# Nanobody substitutions against a DUF2019 domain

The target is a DUF2019 domain-containing protein from Aurantimonas sp. CSK15Z-1, and the binder is a nanobody (VHH) of 113 residues. Nothing here is tested at the bench: all structures and effects on binding are computed.

Target sequence: MTTQPLISLTLQELVAEFVEVSLQQERAERLLEQSKINRAVRRRFEIRDELKCRDGDQRRMLRDLYDHPSSQVQLNAASSTLFHFPEEARQKIEYLSRWEVGLVALEARTLLSALDKRGWVPT

Starting nanobody: EVQLVESGGGVVQPGGSLRLSCVASRIAFAQFFEAWYRQTPGNQRDWLATIMWWPTTSYADSVKGRFTVSRDNAKNTVYLQMNSLRPEDTALYYCRDNGGQYWGQGTLVTVSS

Structure prediction before any mutation:
Amino acid sequence: MTTQPLISLTLQELVAEFVEVSLQQERAERLLEQSKINRAVRRRFEIRDELKCRDGDQRRMLRDLYDHPSSQVQLNAASSTLFHFPEEARQKIEYLSRWEVGLVALEARTLLSALDKRGWVPT
Amino acid sequence: EVQLVESGGGVVQPGGSLRLSCVASRIAFAQFFEAWYRQTPGNQRDWLATIMWWPTTSYADSVKGRFTVSRDNAKNTVYLQMNSLRPEDTALYYCRDNGGQYWGQGTLVTVSS
């Protein structure tokens, strides 16, 4: 994880850091390292929020990650871009819910259930 | 950021009951999706139950009929009521924010005679 302030990173560096912390989350979950999981997730949301604050809401750049080799990166990217690409992000989440296993598949199914209920809307 | 704190674990005899609590801080609780998991040494975490903000609950087959998840929005708390406990239910129990993917630190449940 970088210790630089996020405001000093370029958009490409923010996307790269999003991938890095998603991989750290994946590794920490496999190793059951609770504090490392939460630290990676917290950092990921900080990166998402920084991207949201950049001109034009640059979270849309995370769409490029829908085909990343890591299913954790794919899920994190799709869930972070539901507002921008509601159909395409949902299709990725549906794929993960059907063809993946473990926490990624469970979270994907949970997100689909939430999207299907009235009153939950991605922002 | 989300902080999740589990409590209510302890030692109980087979056939007994326990109620676990998960308190979430600093987030609008009404938009929270909470799930309960458990983990035994050397094994992956098993999903047990999920509660959505609007009244949908779901359960793993292994606990259906014995465990009930509920929420108290005024207290920002999700509960897991565990009845008819068995030695196989001995585990570290975690709550998880399914929307944010955060985990609590866990509460230990031991079912033994």

Numbering runs sequentially along each chain and follows no antibody scheme.

The starting design meets a largely helical surface with its framework as well as its loops. Framework residues Tyr37, Trp47 and Trp103 together cover target Leu103 and Leu106, while binder Gln39, Arg45 and Tyr94 gather around target Leu32 and Gln34. In CDR3, Arg96 forms a salt bridge with target Glu107, Gln101 hydrogen-bonds to target Gln25, Arg44 and Asn76, and Tyr102 lies along the target helix spanning Asn38 to Phe45. Phe33 of CDR1, with Met52 and Trp53 of CDR2, faces the target stretch from Ser113 to Trp120.

Each mutant is compared with the parent, the highest-ranked design up to that point.

## 1. R96S

R96S ranks far worse than the starting design. The parent's Arg96, in CDR3, pairs its positive charge with target Glu107. Serine is neutral and probably too short to reach that carboxylate, and the mutant has no reliably predicted pose. Arg96 stays.

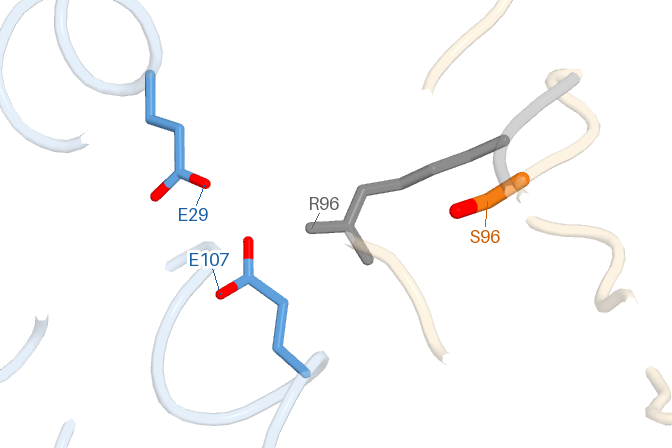
R96S near target Glu29 and Glu107, with the old side chain in gray, the new one in orange and target residues in blue. Each close-up shows one of several predicted models, with close polar atoms joined by dashes; some don't hold up in repeat predictions, and the text doesn't count them.

## 2. F33I

F33I is predicted to boost binding. In CDR1, Phe33 rests against target Ala114 and Trp120, whereas Ile33 sits against Thr110. Binder Trp54 also gains contact with target Ser113. A compact, branched side chain may fit this helix face better than a ring and let CDR2 settle closer. This mutant becomes the parent.

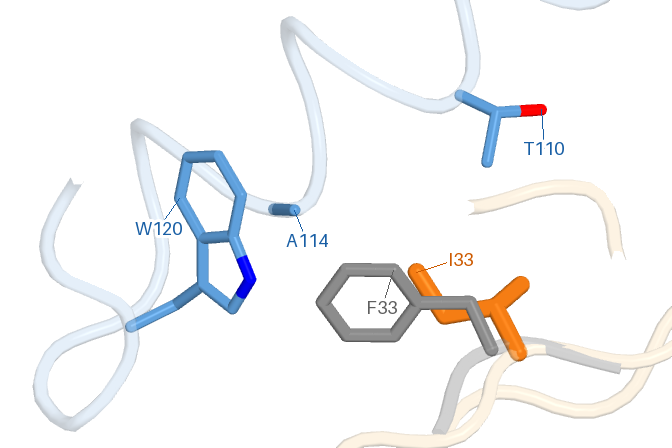
F33I with target Thr110, Ala114 and Trp120.

## 3. G99S + Y102H

G99S + Y102H is predicted to diminish binding sharply. In the parent's CDR3, Gly99 only grazes target Glu107, but Tyr102 spreads across target Asn38, Val41, Arg42 and Phe45. Histidine offers that patch a smaller, more polar ring, which may be the problem. The mutant's placement is uncertain, however, and the two effects cannot be separated. Neither substitution is kept.

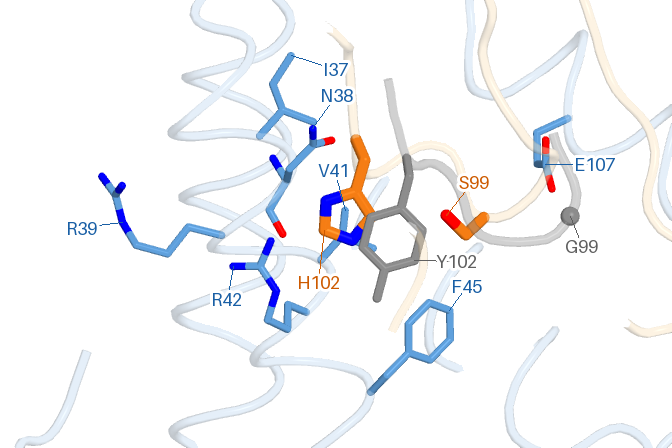
G99S + Y102H overlaid on the parent's pose, with target Asn38, Val41, Arg42, Phe45 and Glu107.

## 4. Q101S + Y102F

With Q101S + Y102F, the design ranks much worse. Ser101 still touches target Val41, but trades glutamine's hydrogen bonds to Gln25, Arg44 and Asn76 for a bond to Glu107. Phe102, lacking the hydroxyl, keeps target Asn38, Val41 and Phe45 and loses Arg42. Binder Met52 and Trp54 lose contacts too, suggesting that the disturbance spreads from CDR3 to CDR2. Either substitution could be responsible, and both are dropped.

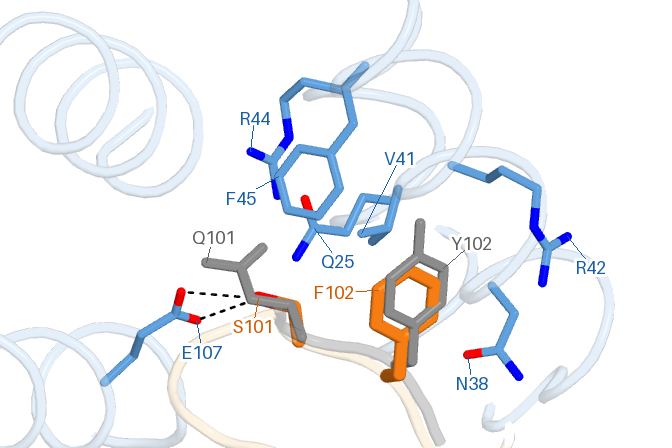
Q101S + Y102F among target Gln25, Asn38, Val41, Arg42, Arg44, Phe45 and Glu107.

## 5. T56S + G99L

T56S + G99L ranks better than the parent. Position 56, in CDR2, makes no consistent target contact as threonine or serine. Leu99, however, reaches target Leu111, where glycine has no side chain to offer, and binder Gln101 adds a hydrogen bond to target Glu107. The new leucine-to-leucine contact is a plausible source of the gain, though it is not tested alone. Both substitutions carry forward.

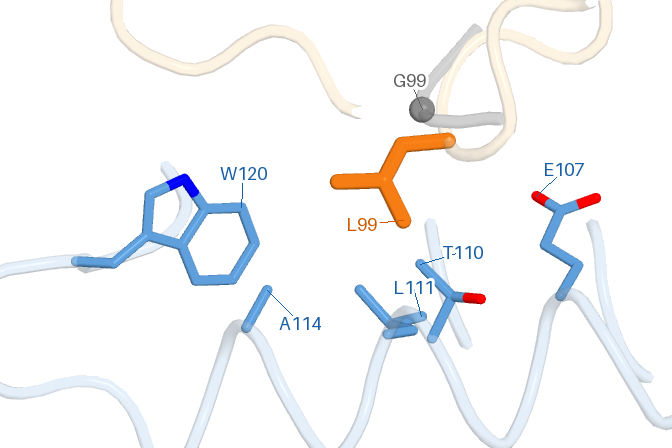
G99L with target Glu107, Thr110, Leu111, Ala114 and Trp120.

## 6. I33L

Moving to the isomer, I33L, is predicted to diminish binding. Both side chains touch target Thr110, but the mutant loses contacts elsewhere: binder Gln31 with target Trp120, and binder Gln39 with target Leu32. Leucine branches one carbon farther from the backbone, which may slightly alter how the nanobody sits. The parent keeps Ile33.

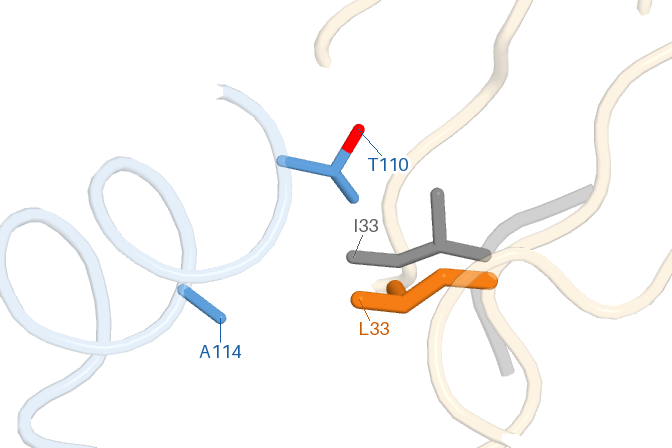
I33L beside target Thr110 and Ala114.

## 7. R96M

Predicted binding falls steeply with R96M. In the current parent, Arg96 forms salt bridges with both target Glu29 and Glu107. Methionine has much of arginine's length but no hydrogen-bond donor for these carboxylates, and no dependable pose emerges. Length alone seems insufficient at this acidic site, and the substitution is discarded.

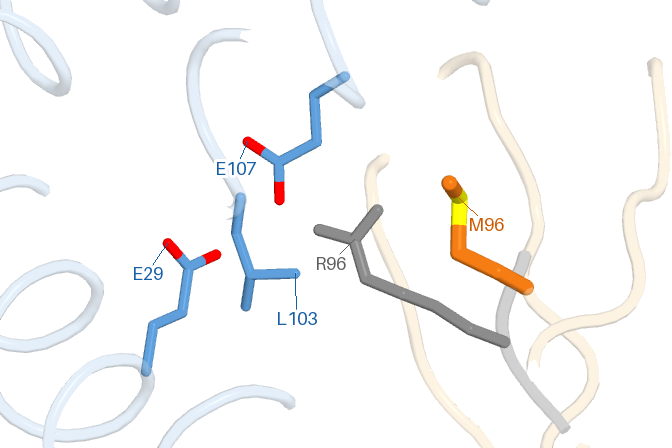
R96M with target Glu29, Leu103 and Glu107.

## 8. Q101H

Q101H ranks worse. Histidine preserves glutamine's hydrogen bonds to target Gln25, Arg44 and Glu107 and its contact with Val41, but loses the bond to Asn76. A rigid ring may be harder to accommodate among these polar groups than a flexible amide, so the missing bond need not be the cause. Gln101 remains.

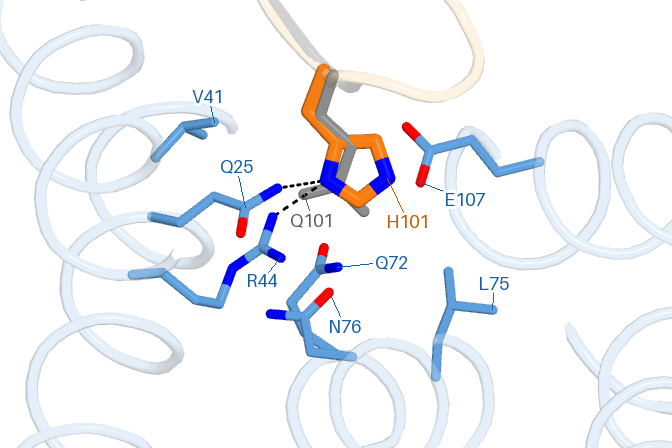
Q101H surrounded by target Gln25, Val41, Arg44, Asn76 and Glu107.

## 9. R96N + Q101L

A large predicted loss of binding follows R96N + Q101L. Asparagine is short and neutral where Arg96 spans target Glu29 and Glu107. Leucine cannot supply Gln101's hydrogen bonds and would put a nonpolar group in polar surroundings. Either could hurt, and the mutant cannot be placed with confidence. The parent is unchanged.

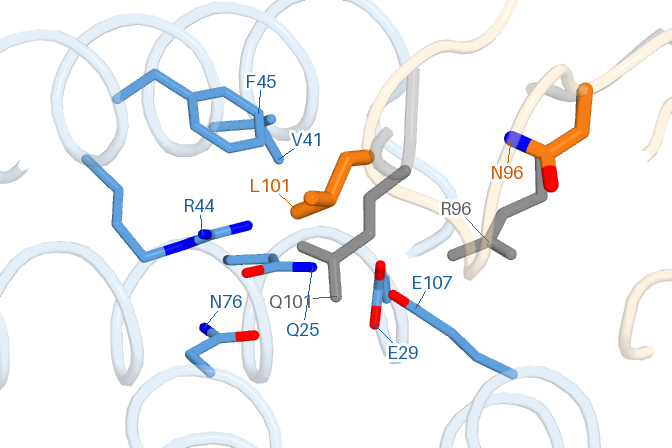
R96N + Q101L superimposed on the parent's pose, with target Gln25, Glu29, Arg44, Asn76 and Glu107.

## 10. N98T + Q101Y

N98T + Q101Y ranks far below the parent. In CDR3, Asn98 only brushes target Leu106, Glu107 and Thr110, and Thr98 makes firmer contact with Thr110. Tyr101 leans against target Val41, Arg44 and Glu107 but forms none of glutamine's hydrogen bonds. A bulky ring with unsatisfied polar neighbours is a reasonable suspect, although the threonine may contribute. The pair is set aside.

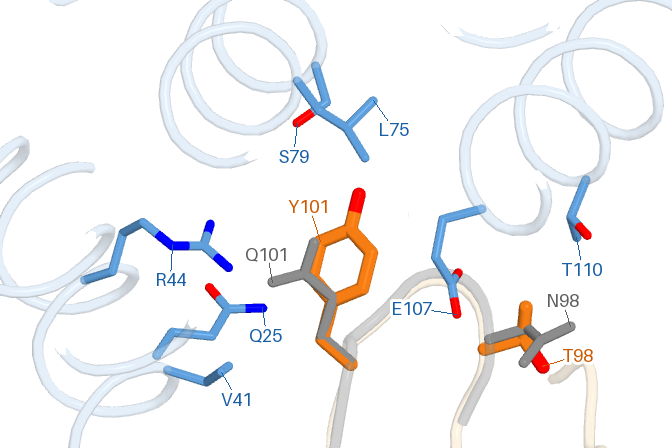
N98T + Q101Y with target Gln25, Val41, Arg44, Glu107 and Thr110.

## 11. Q101G

Q101G ranks about level with the parent. Glycine gives up all of glutamine's side-chain hydrogen bonds and only skims target Ile37, Asn38 and Val41, while binder Gln39 loses target Leu32. The contacts do not explain the tie. Perhaps the glutamine's bonds merely repay the cost of shedding water, making an empty site less costly than a poorly fitting side chain. The parent retains Gln101.

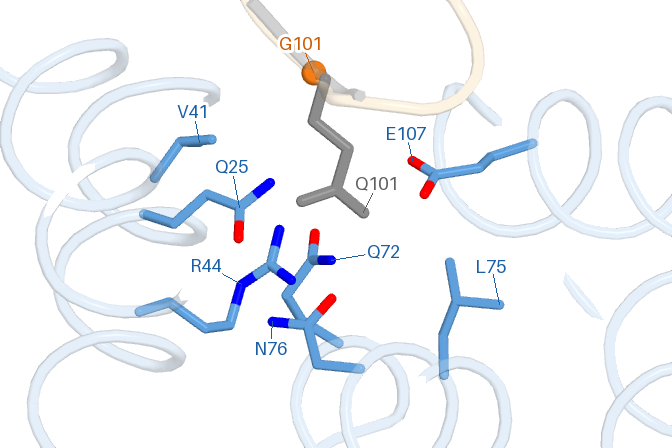
Q101G with target Gln25, Val41, Arg44, Asn76 and Glu107.

## 12. L99H + Y102N

L99H + Y102N is predicted to diminish binding greatly, and its pose is unresolved. Histidine replaces the nonpolar partner of target Leu111, while asparagine removes the ring that covers target Asn38, Val41, Arg42 and Phae45. Both changes reduce the hydrophobic surface of CDR3, a likely reason for the drop, though their shares are unknown. Neither is adopted.

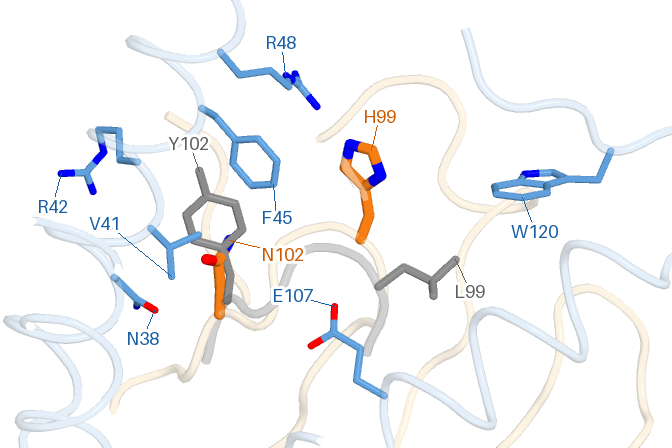
L99H + Y102N laid over the parent's pose, with target Asn38, Val41, Arg42, Phe45 and Trp120.

## 13. R96Q

R96Q leaves predicted binding essentially unchanged. The salt bridges to target Glu29 and Glu107 give way to a hydrogen bond with Glu107, so a positive charge appears dispensable. What arginine and glutamine share is a donor on a long side chain; serine and asparagine are shorter, and methionine has no donor. With no gain, Arg96 stays.

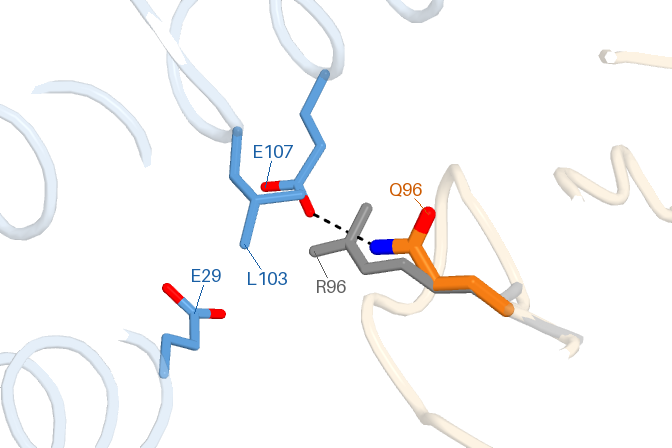
R96Q near target Glu29, Leu103 and Glu107.

## 14. N98I + Y102W

N98I + Y102W ranks neither better nor worse. Ile98 sits more firmly than asparagine against target Glu107 and Thr110, while Trp102 keeps target Asn38 and Arg42 but loses Val41 and Phe45. In the framework, Trp103 gains a hydrogen bond to target Glu29 and Tyr37 loses target Leu106. Gains and losses may simply cancel, and the parent stands.

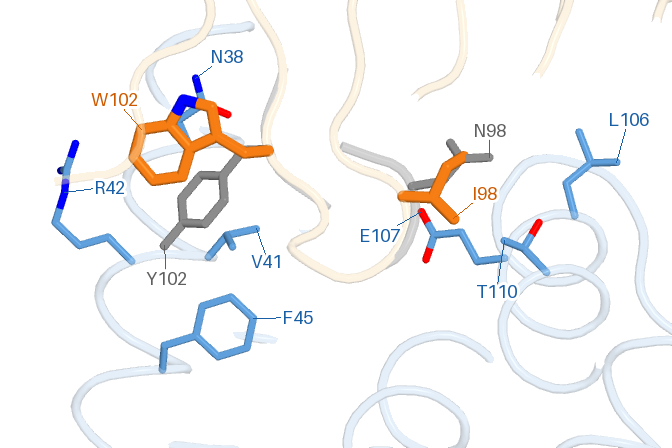
N98I + Y102W with target Asn38, Val41, Arg42, Phe45, Glu107 and Thr110.

## 15. M52Y + W54D

M52Y + W54D is predicted to boost binding. In CDR2, Met52 touches only target Thr110, whereas Tyr52 extends along Thr110, Ser113 and Lys117. Trp54 lies against target Ser113, Ala114 and Lys117; Asp54 gives up the serine and alanine but forms a salt bridge with the lysine.

Around them, binder Ser56 now hydrogen-bonds to Lys117, binder Gln31 bonds to the backbone of target Gly119, and binder Leu99 reaches target Trp120. The lysine has a ring beside its nonpolar stem and polar partners for its charged tip, which may explain the gain. The pair shares the credit and enters the parent.

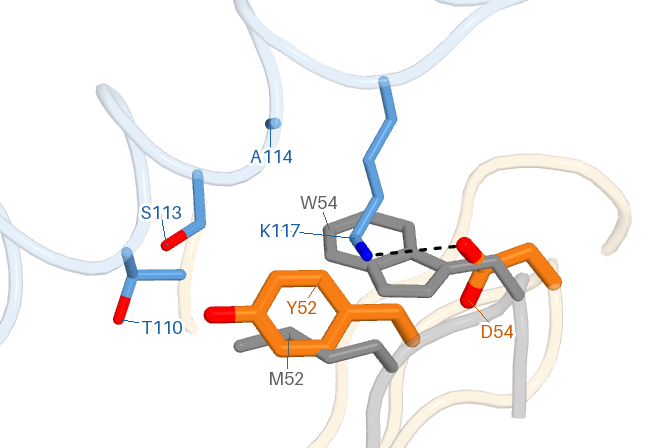
M52Y + W54D with target Thr110, Ser113, Ala114 and Lys117.

## 16. I33V

Little changes in the ranking with I33V. Valine keeps the contact with target Thr110. Binder Arg96 gains contact with target Leu103, while binder Gln31 loses its bond to the target Gly119 backbone. Valine and isoleucine both branch at the beta carbon, unlike leucine and phenylalanine, suggesting that this shape is what suits the site. Ile33 is retained.

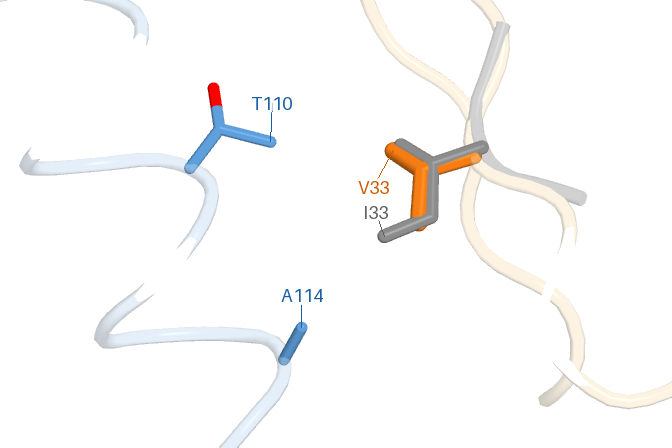
I33V next to target Thr110 and Ala114.

## 17. W53Y + N98F

The W53Y + N98F mutant ranks worse. Tyr53 keeps tryptophan's contacts with target Ala114, Lys117 and Trp120, adding Gly119 and a hydrogen bond to the Ala114 backbone. Phe98 covers target Leu106, Glu107 and Thr110, but lacks the hydrogen bond that Asn98 now makes to Thr110. Binder Arg96 gains target Leu103, while binder Leu99 loses target Leu111. The new ring at 98 may displace its neighbour, though Tyr53 could also be at fault. Both substitutions are dropped.

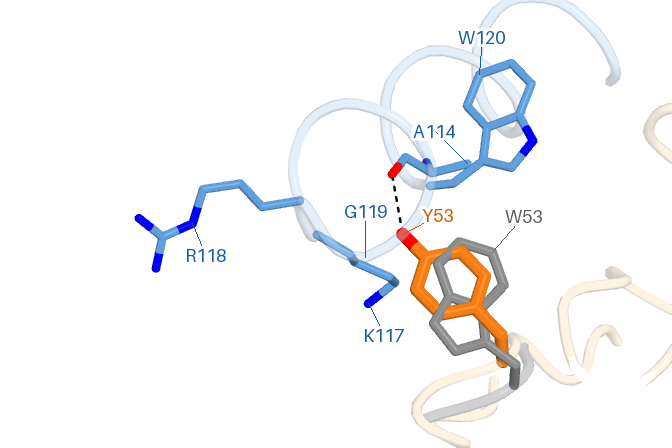
W53Y with target Ala114, Lys117, Arg118, Gly119 and Trp120.

## 18. Y52Q + G100A

Y52Q + G100A is predicted to diminish binding. Gln52 hydrogen-bonds to target Ser113 but gives up tyrosine's broad contact from Thr110 to Lys117. In CDR3, position 100 only grazes target Val41 and Phae45 as either residue. Binder Trp53 gains target Gly119 but loses Trp120, and binder Gln31 loses both. Removing the ring plausibly loosens this edge of the interface, although alanine could also strain CDR3. The parent is kept.

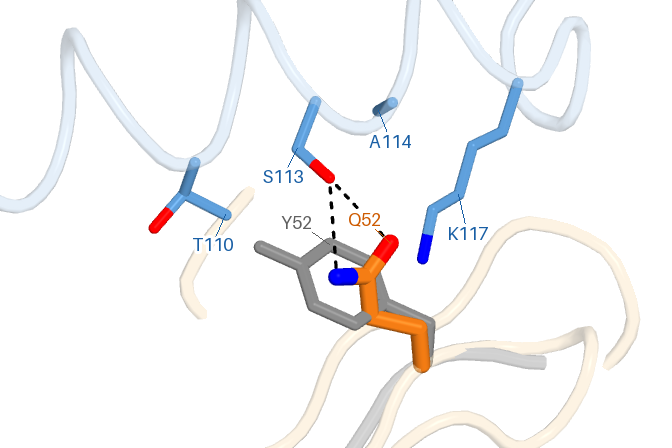
Y52Q with target Thr110, Ser113, Ala114 and Lys117.

## 19. L99Y

L99Y ranks about the same as the parent. Tyrosine keeps leucine's contacts with target Leu111 and Trp120 and loses Thr110. This nonpolar patch seems to accept either an aliphatic or an aromatic partner, with no benefit from the extra size. Leu99 stays.

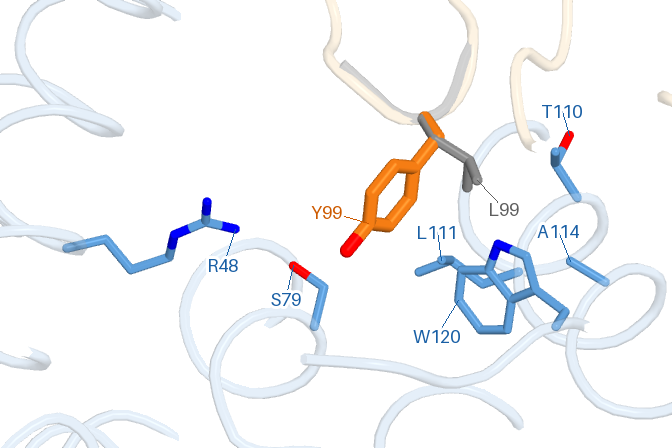
L99Y with target Thr110, Leu111, Ala114 and Trp120.

## The final design

The best design is mutant 15, which carries F33I + M52Y + W54D + T56S + G99L. It ranks far better than the starting nanobody, and its interface is predicted with confidence.

Final nanobody: EVQLVESGGGVVQPGGSLRLSCVASRIAFAQFIEAWYRQTPGNQRDWLATIYWDPSTSYADSVKGRFTVSRDNAKNTVYLQMNSLRPEDTALYYCRDNLGQYWGQGTLVTVSS

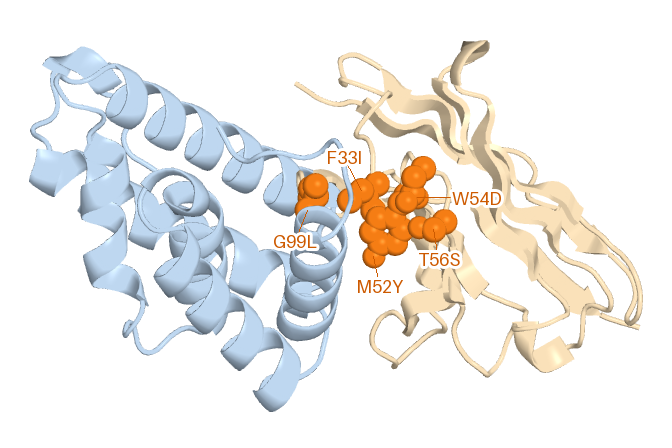
The final complex, with the target in pale blue, the binder in pale orange and side chains that differ from the start as orange spheres.

## What this target wants from a binder

The predictions favor close coverage of the target stretch from Thr110 to Trp120. Binder position 33 does best with isoleucine or valine against target Thr110, and position 99 suits leucine or tyrosine against target Leu111 and Trp120. In CDR2, the favored arrangement is Tyr52 along the helix, Trp53 beside target Trp120, and Asp54 and Ser56 engaging target Lys117. The evidence for these CDR2 residues comes from paired substitutions.

In CDR3, the predictions favor a long hydrogen-bond donor at 96, arginine or glutamine, facing target Glu107. Glutamine suits the polar site at 101, although glycine does about as well. Tyrosine is the best-supported choice at 102, over target Asn38, Val41, Arg42 and Phe45, and tryptophan is tolerated alongside Ile98. The framework contacts around target Leu32, Gln34, Leu103 and Leu106 are present in both the starting and final designs, but no mutant substitutes those framework residues.

The predictions count against short or nonpolar side chains at 96, leucine or phenylalanine at 33, and histidine at 101. With less certainty, because each comes in a pair, they also disfavor serine, leucine or tyrosine at 101, histidine, phenylalanine or asparagine at 102, and glutamine at 52.